Designing a minibinder against an Actinomadura CHAP domain protein

The target is a CHAP domain-containing protein from Actinomadura, possibly represented here by just one domain.

Target sequence: MKQVGLTEGPNGQTKFHDWYVKTNEAKLTARRDGGNIAEYNGAAWCNMFVSWIGAQTGVKGMGWDAYTVQHARWLQKAKRWGQQAKPGALVFFDWQNASSGGIDGIDHVGMVVKDNGNGTISTVEGNISNSVVSKVRPKSSVVGYGYPDYADYKKA

Its site spans helices, strands and loops, with many aromatic and aliphatic side chains and several lysines. The binder is a 64-residue miniprotein.

Starting binder: QEVEELEFELYKKNGKWILKITFVFKDGRRIKPIEIELPKGKTEEDHKEEFKNLPGFKFRKRDQ

Backbone model:
């Protein structure tokens, strides 16, 4: 007999939302986008999740954002954008047109655990069924990767 | 210094499920792991099934 647990909707409030709305970065991104910080509560949180990882590790070059497209643009401008899967890299997906849609088509983000060597990657992701999950994802869905500077992590 | 691999451990702490991630660098160093409090509403079996395929995944029953 399967135990059916209670589930929240796709954008239920999480600890990642609670964290993000308290950051200086949320204030800046809300102003950039013409909104207010309260709008992040209950919003899609896949990018807040990876931003939280950056904050916990203290790395430079991760970038912090609620919005995947803007985060990818920042990584590109910072020259931390590429096409090679690496452990600890951010990975940006477009489920429809990854090969042709570019950064503007990005709709999800995760963190690379491993390049599986068979056309897929293993990831850890947030905001899948309002949960933190692991996935095996085809590289054909990847728009690109972001590269935090883990070297600075040691000096903290 | 580049990350060589990530290591994962799932355990229950103070009534909450935790996914622990350790970054292992190419020079062999390990840094203080991060602990991710998983959203509520899932069972032990749900979490185990969710993460069982992660490279280096470990499950620990003991509440810390």
């Amino acid at each position: 007999m399967k135990q059916v647990g209670l589930t929240e909707g796709p954008n239920g409030q999480t600890k990642f939302h609670d964290w993000y709305v308290k950051t200086n970065e949320a204030k800046l991104t809300a102003r950039r986008d013409g909104g207010n910080i309260a709008e992040y509560n209950g919003a899609a949180w896949c990018n807040m999740f990876v931003s939280w990882i950056g904050a916990q590790t203290g790395v430079k070059g991760m970038g912090w954002d609620a919005y995947t497209v803007q985060h990818a643009r920042w990584l590109q401008k910072a020259k931390r954008w590429g096409q090679q899967a690496k452990p600890g890299a951010l990975v940006f997906f477009d489920w429809q047109n990854a090969s042709s849609g570019g950064i503007d088509g990005i709709d999800h983000v995760g963190m690379v655990v491993k390049d599986n060597g068979n056309g897929t990657i293993s990831t850890v992701e947030g905001n899948i069924s309002n949960s933190v999950v692991s996935k095996v994802r085809p590289k054909s869905s990847v728009v690109g990767y972001g590269y935090p500077d883990y070297a600075d992590y040691k000096k903290a | 210094q580049e990350v060589e691999e990530l290591e994962f451990e799932l355990y229950k702490k103070n009534g909450k499920w935790i996914l622990k991630i350790t970054f292992v660098f190419k020079d062999g160093r390990r840094i203080k792991p991060i602990e991710i409090e998983l959203p509520k509403g899932k069972t032990e079996e749900d979490h185990k099934e969710e993460f069982k395929n992660l490279p280096g995944f470990k499950f620990r029953k003991r509440d810390q």

On the target, the helical part of the site includes K15, W52, Q56, Y150 and Y153, while the strands supply V113, V124 and the stretch from S131 to S134. All structures and shifts in binding here come from computation, not experiment. Each step mutates the incumbent, meaning the best design so far, and mutations carry forward only when a variant replaces it.

1. Binder F25 touches target Y150 and Y153, K32 has no steady partner, and E50 rests on target V133 while hydrogen bonding with S134. With F25→Y, K32→Y and E50→R, is predicted binding stronger or weaker? Far weaker. No reliable pose emerges, so contacts cannot show which mutation is responsible.

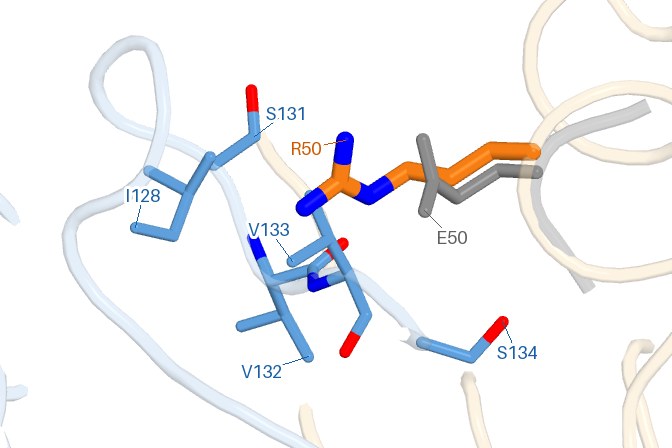
E50→R, overlaid on the earlier pose near target V133 and S134, with the old side chain gray, the new one orange and target residues blue. These views use one predicted model apiece and draw its polar contacts as dashes; the discussion ignores those that don't recur across predictions.

2. Does E50→Q alone, beside target V133 and S134, make the modelled association less stable? No, stability is about the same, and the starting design stays. Glutamine keeps the old contacts and adds a hydrogen bond to target S134, while binder F8 loses target V124. Similar size may let it stand in for glutamate here.

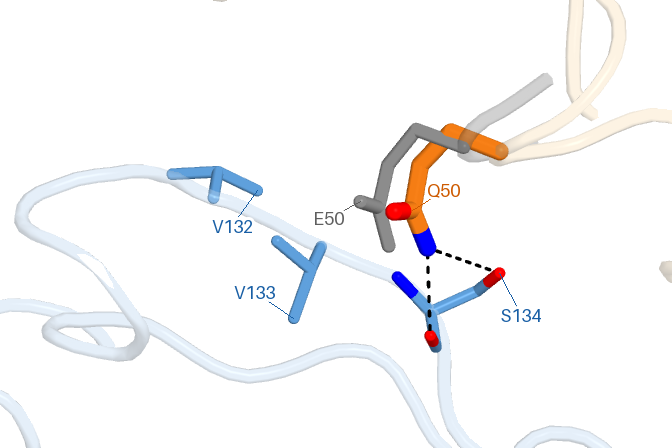
E50→Q beside target V132, V133 and S134.

3. Binder V3 touches target P87 and Y150, E4 grazes that proline, and L54 lies against target V113, V124 and S134. Do V3→T, E4→D and L54→W improve predicted recognition? No, recognition worsens greatly, with no dependable pose. Tryptophan may be too bulky for the leucine's place, though its effect is not isolated.

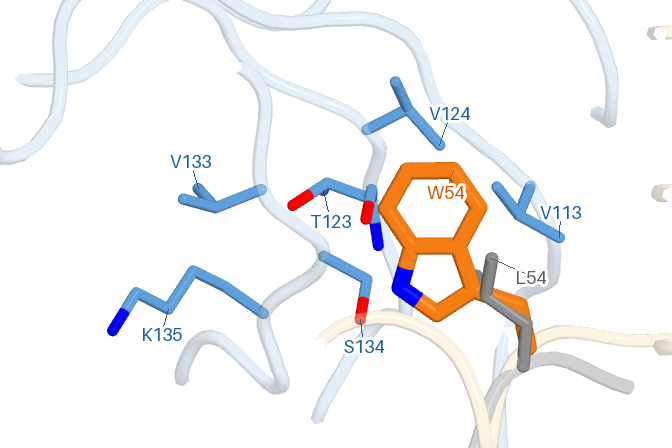
L54→W, overlaid on the earlier pose near target V113, V124 and S134.

4. Binder F8 and L54 share target V113 and V124, while I34 meets target I53 and Q56. Is the variant with F8→A, I34→M and L54→V predicted to outperform the incumbent? No, it underperforms badly and cannot be placed with confidence. Shrinking both F8 and L54 plausibly strips hydrophobic cover from the target's valines.

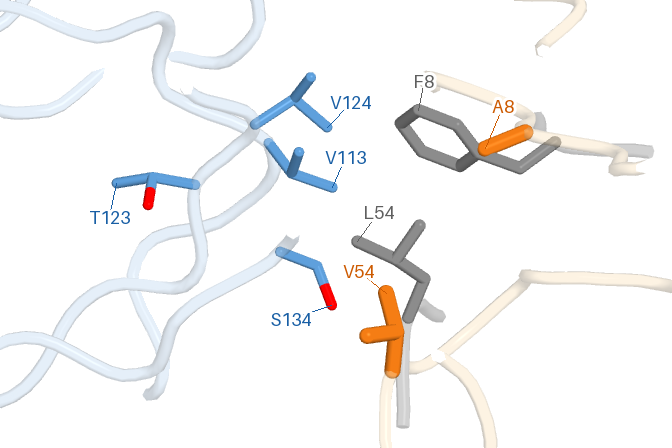
L54→V and F8→A, overlaid on the earlier pose near target V113, V124 and S134.

5. Binder E37, in the third strand, forms a salt bridge with target K15. Could E37→P give a tighter hold? Yes, the predicted hold is tighter, and this variant becomes the incumbent. Proline gives up the charge pair but still touches target K15 and adds F16 and W52. Its nonpolar ring probably suits these aromatic neighbours better than a carboxylate does.

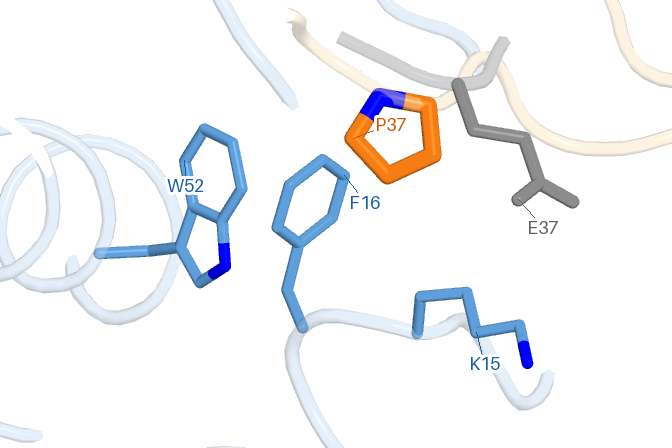
E37→P beside target K15, F16 and W52.

6. Binder K16 sits near the like charge of target K15, K26 has no steady partner, and I34 touches target I53, Q56 and T57. How does the variant with K16→R, K26→E and I34→V bind? More tightly, by prediction, so all three carry forward. Binder R16 now leans on target K15, V34 meets target W52 and Q56, and binder E2 gains a salt bridge to target K86. The binder may be seated better, but no single mutation can take the credit.

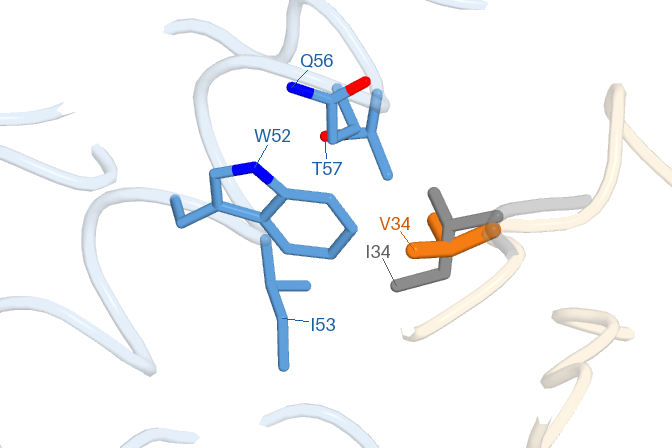
I34→V among target W52, I53, Q56 and T57.

7. Binder loop residue R29 rests against target K154. Does R29→D make computed binding stronger or weaker? Much weaker. Aspartate hydrogen bonds to target Y153 instead of pairing with the lysine, and binder F8 and L54 both lose target V124. The loop change may disturb packing elsewhere.

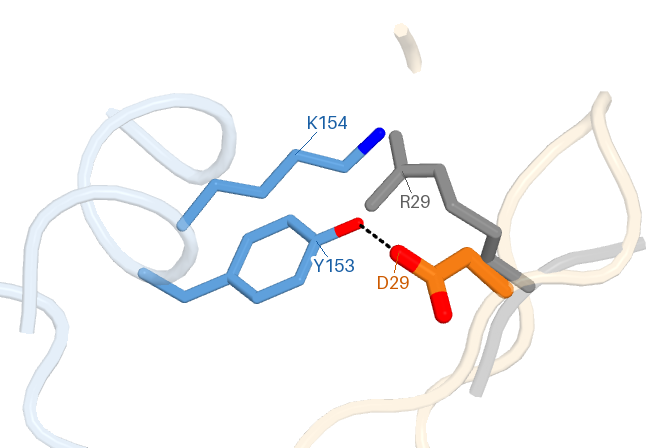
R29→D beside target Y153 and K154.

8. Binder E4 only brushes target P87, and binder loop residues R30 and G41 make no lasting contact. Do E4→K, R30→K and G41→I destabilize the association? Yes, it is predicted to be less stable. The new side chains gain no partners, while binder P39 loses target W45 and binder V34 gains target I53. These contacts offer no clear explanation.

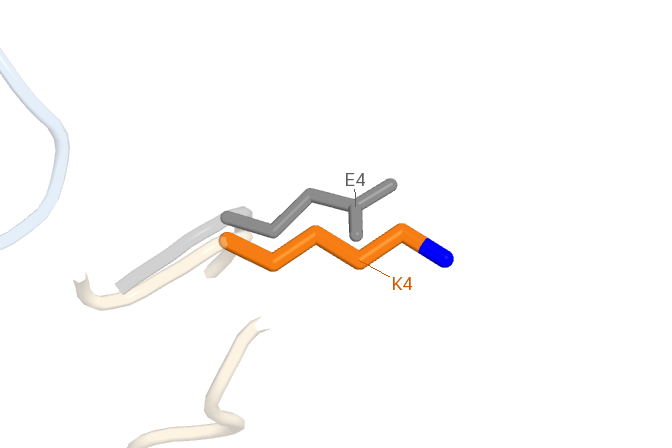
E4→K, with no target residue close enough to draw.

9. Binder E50 still lies against target V133 and S134. Does E50→Q improve recognition in the current incumbent? No, predicted recognition worsens sharply. Its local contacts survive, but binder F8, R16 and I36 lose packing against target V124, K15 and F16, respectively, as other contacts form. The same mutation is neutral in step 2, so its cost seems to depend on the surrounding sequence.

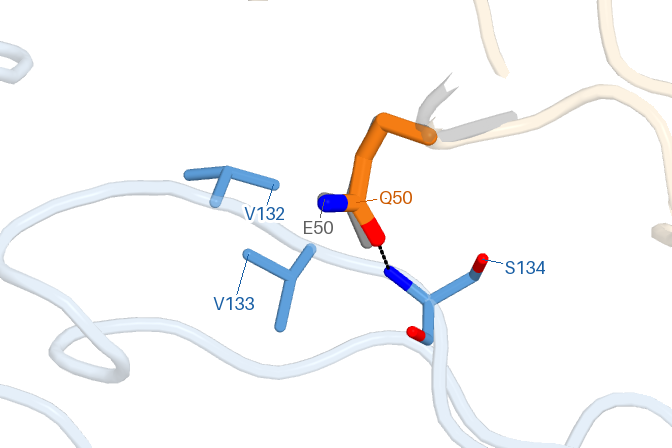
E50→Q next to target V132, V133 and S134.

10. Binder K32 and G41 lack steady partners, whereas E50 bonds with target S134. Do K32→P, G41→I and E50→Q together outperform the incumbent? No, the variant underperforms in modelled binding. Binder P32 grazes target Y153, Q50 adds a hydrogen bond to target S134, and binder R16 pairs with target E8. However, binder F8 and L54 leave target V124, which may outweigh the polar gains.

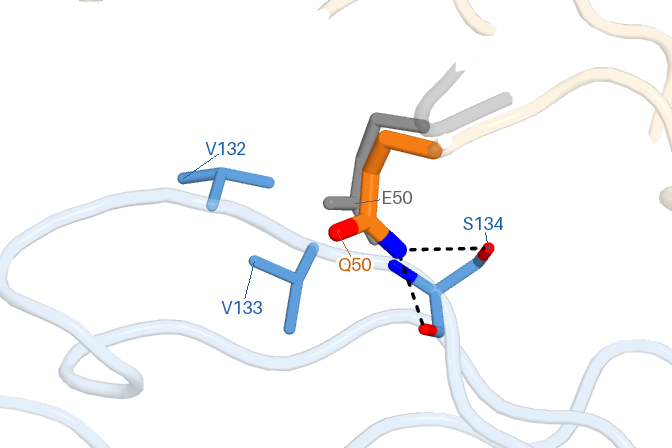
E50→Q with target V132, V133 and S134.

11. Binder E5 skims target P87, R29 touches target K154, and K42 hydrogen bonds to target S131. Could E5→A, R29→D and K42→L tighten the hold? No, a looser hold is predicted. This time D29 does form a salt bridge with target K154, but leucine's side chain cannot hydrogen bond, and binder P39 loses target W45. The new charge pair apparently fails to compensate.

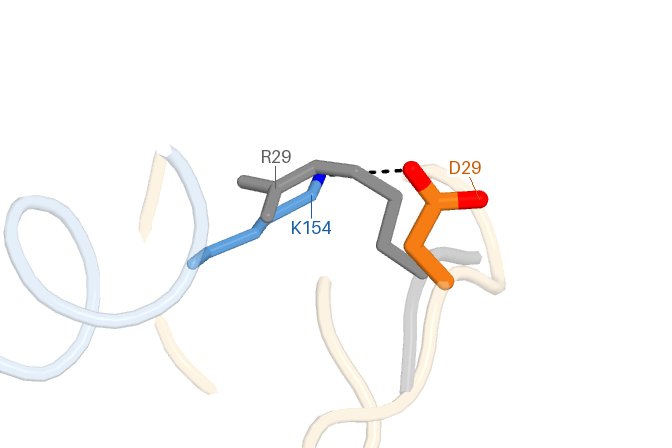
R29→D beside target K154.

12. How does E50→R alone, at the binder helix's contact with target V133 and S134, compare with the incumbent? It is predicted to bind far more weakly. The binder adopts a different pose, with arginine hydrogen bonding to the backbone of target D149. A longer, positive side chain may fit the original arrangement poorly, which could also contribute to step 1.

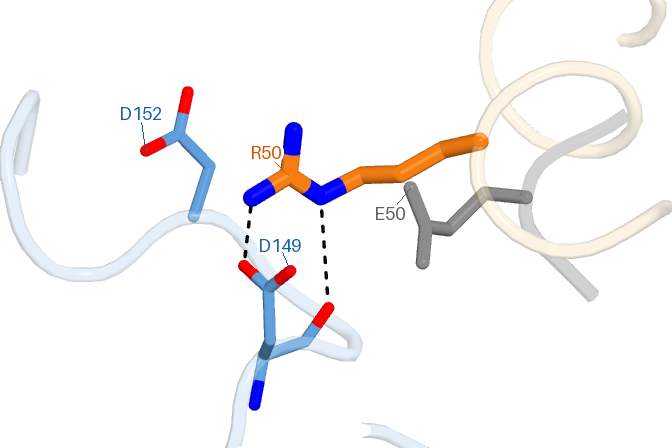
E50→R, with the old binder overlaid on the new pose near target D149 and D152.

13. Binder E35 brushes target W52, P37 sits against target K15, F16 and W52, and E50 meets target V133 and S134. With E35→W, P37→V and E50→K, is expected binding stronger or weaker? Far weaker. The pose shifts: W35 gains nothing, V37 merely grazes target L6, and K50 keeps only part of the hydrogen bonding. Losing the proline's aromatic contacts and reversing the charge at position 50 may both matter.

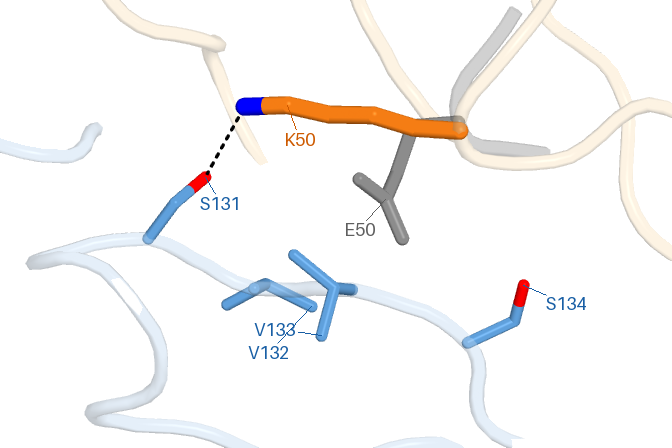
E50→K beside target S131, V132, V133 and S134.

14. Binder R29 contacts target K154, F51 covers target V132 and V133, and P55 meets target V113 and K114. Do R29→V, F51→Y and P55→I make the association less stable? Yes, much less in the prediction, which yields no trustworthy pose. A tyrosine hydroxyl could be unwelcome against valines, but the three effects cannot be separated.

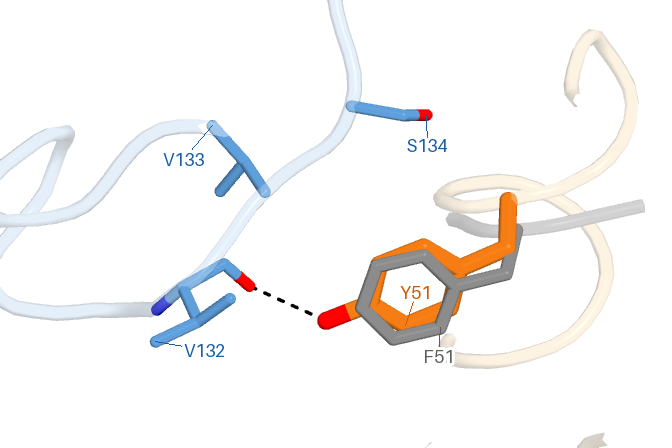
F51→Y beside target V132, V133 and S134.

15. Binder F8 and L54 cover target V113 and V124, while E35 skims target W52. Do F8→L, E35→K and L54→S confer better recognition? No, computed recognition worsens. L8 keeps only target V113, S54 hardly reaches the surface, and K35 makes just glancing contact. Binder I21 picks up target V124, perhaps partly making up for the smaller side chains.

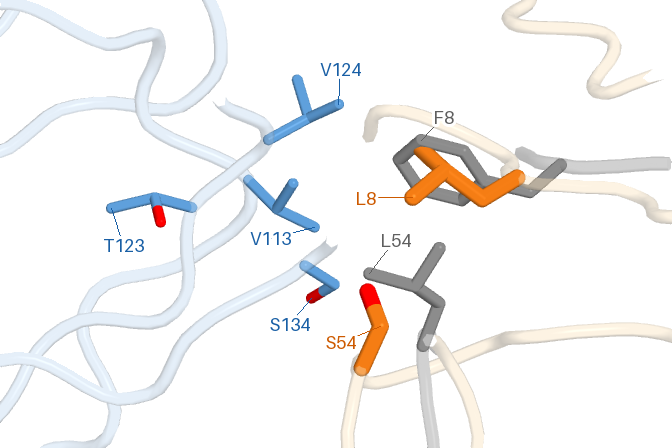
L54→S and F8→L near target V113, V124 and S134.

16. Binder V3 lies on target P87 and Y150, V34 on target W52 and Q56, and F51 on target V132 and V133. Is the variant with V3→Y, V34→Y and F51→L expected to outperform the incumbent? No, it falls far short, and its placement is uncertain. Tyrosines may crowd spaces that suit valine, although the smaller residue at position 51 could also contribute.

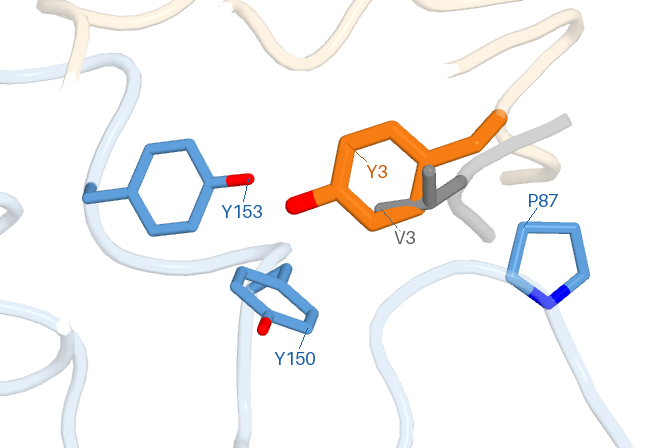
V3→Y, overlaid on the earlier pose near target P87, Y150 and Y153.

17. Binder P37 nestles against target K15, F16 and W52. Could P37→E, restoring the starting residue, give a tighter hold? No, the modelled hold loosens. Glutamate only brushes target K15 and does not recover its salt bridge. Together with step 5, this suggests that nonpolar packing is worth more here than an opposite charge.

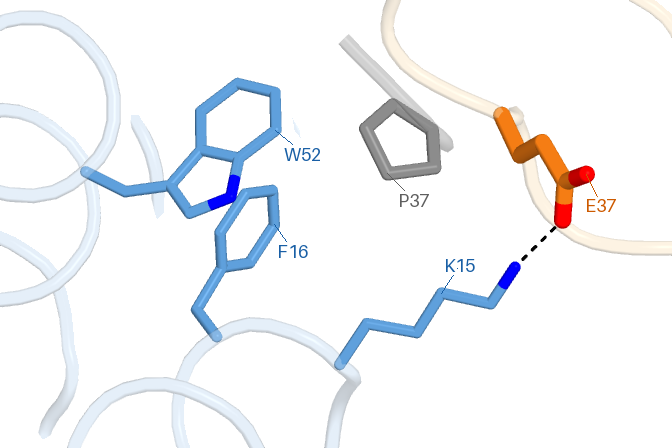
P37→E beside target K15, F16 and W52.

18. Binder I31 touches target Y153, E50 meets target V133 and S134, and L54 contacts target V113, V124 and S134. How does the variant with I31→L, E50→N and L54→M bind compared with the incumbent? Far more weakly, by prediction. L31 keeps its partner, but N50 loses the bond to target S134's backbone and M54 loses target V124. Side-chain length and shape may matter even when the chemistry stays similar.

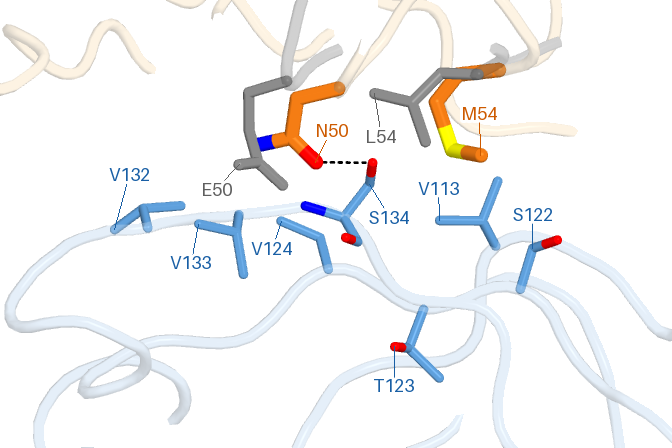
E50→N and L54→M near target V113, V124, V133 and S134.

The best design overall comes from step 6 and carries K16→R, K26→E, I34→V and E37→P. Its predicted binding is far better than the starting design's, and its interface is modelled with confidence.

Final binder: QEVEELEFELYKKNGRWILKITFVFEDGRRIKPVEIPLPKGKTEEDHKEEFKNLPGFKFRKRDQ

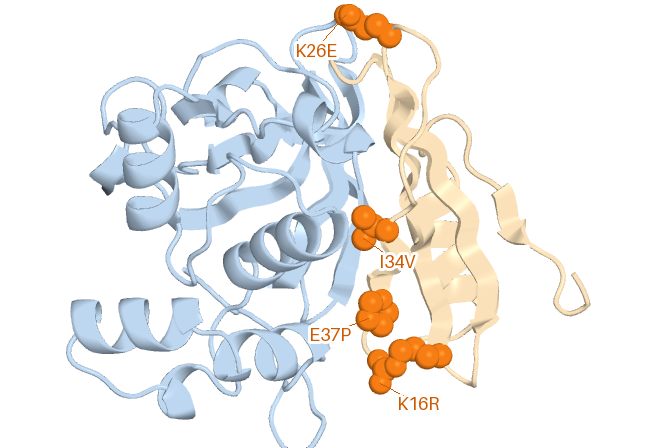
The whole final complex, with the target pale blue, the binder pale orange and side chains that differ from the start as orange spheres.

The predictions favor a broad nonpolar face on the binder. At target K15, F16 and W52, they prefer proline to glutamate at binder position 37, the only gain traced to a single mutation. Binder V34 and I36 extend that packing around target W52, although V34 is supported only together with R16 and E26. On the target's strands, the favored design uses aromatic F8 and aliphatic L54 to cover target V113 and V124, and F51 to cover target V132 and V133. Binder V3, F23 and F25 gather around target Y150. Support for these hydrophobic residues comes from contacts and combined mutations, so it is less direct.

Among polar positions, the predictions favor glutamate at binder position 50, beside target V133 and S134, and arginine over aspartate at position 29. Binder K42's hydrogen bond to target S131 may also be worth keeping. They argue against a positive charge at position 50 and, more tentatively, against shrinking F8, replacing L54 or putting bulky rings at positions 3 and 34. An added salt bridge or hydrogen bond does not guarantee better predicted binding, especially when existing packing is lost.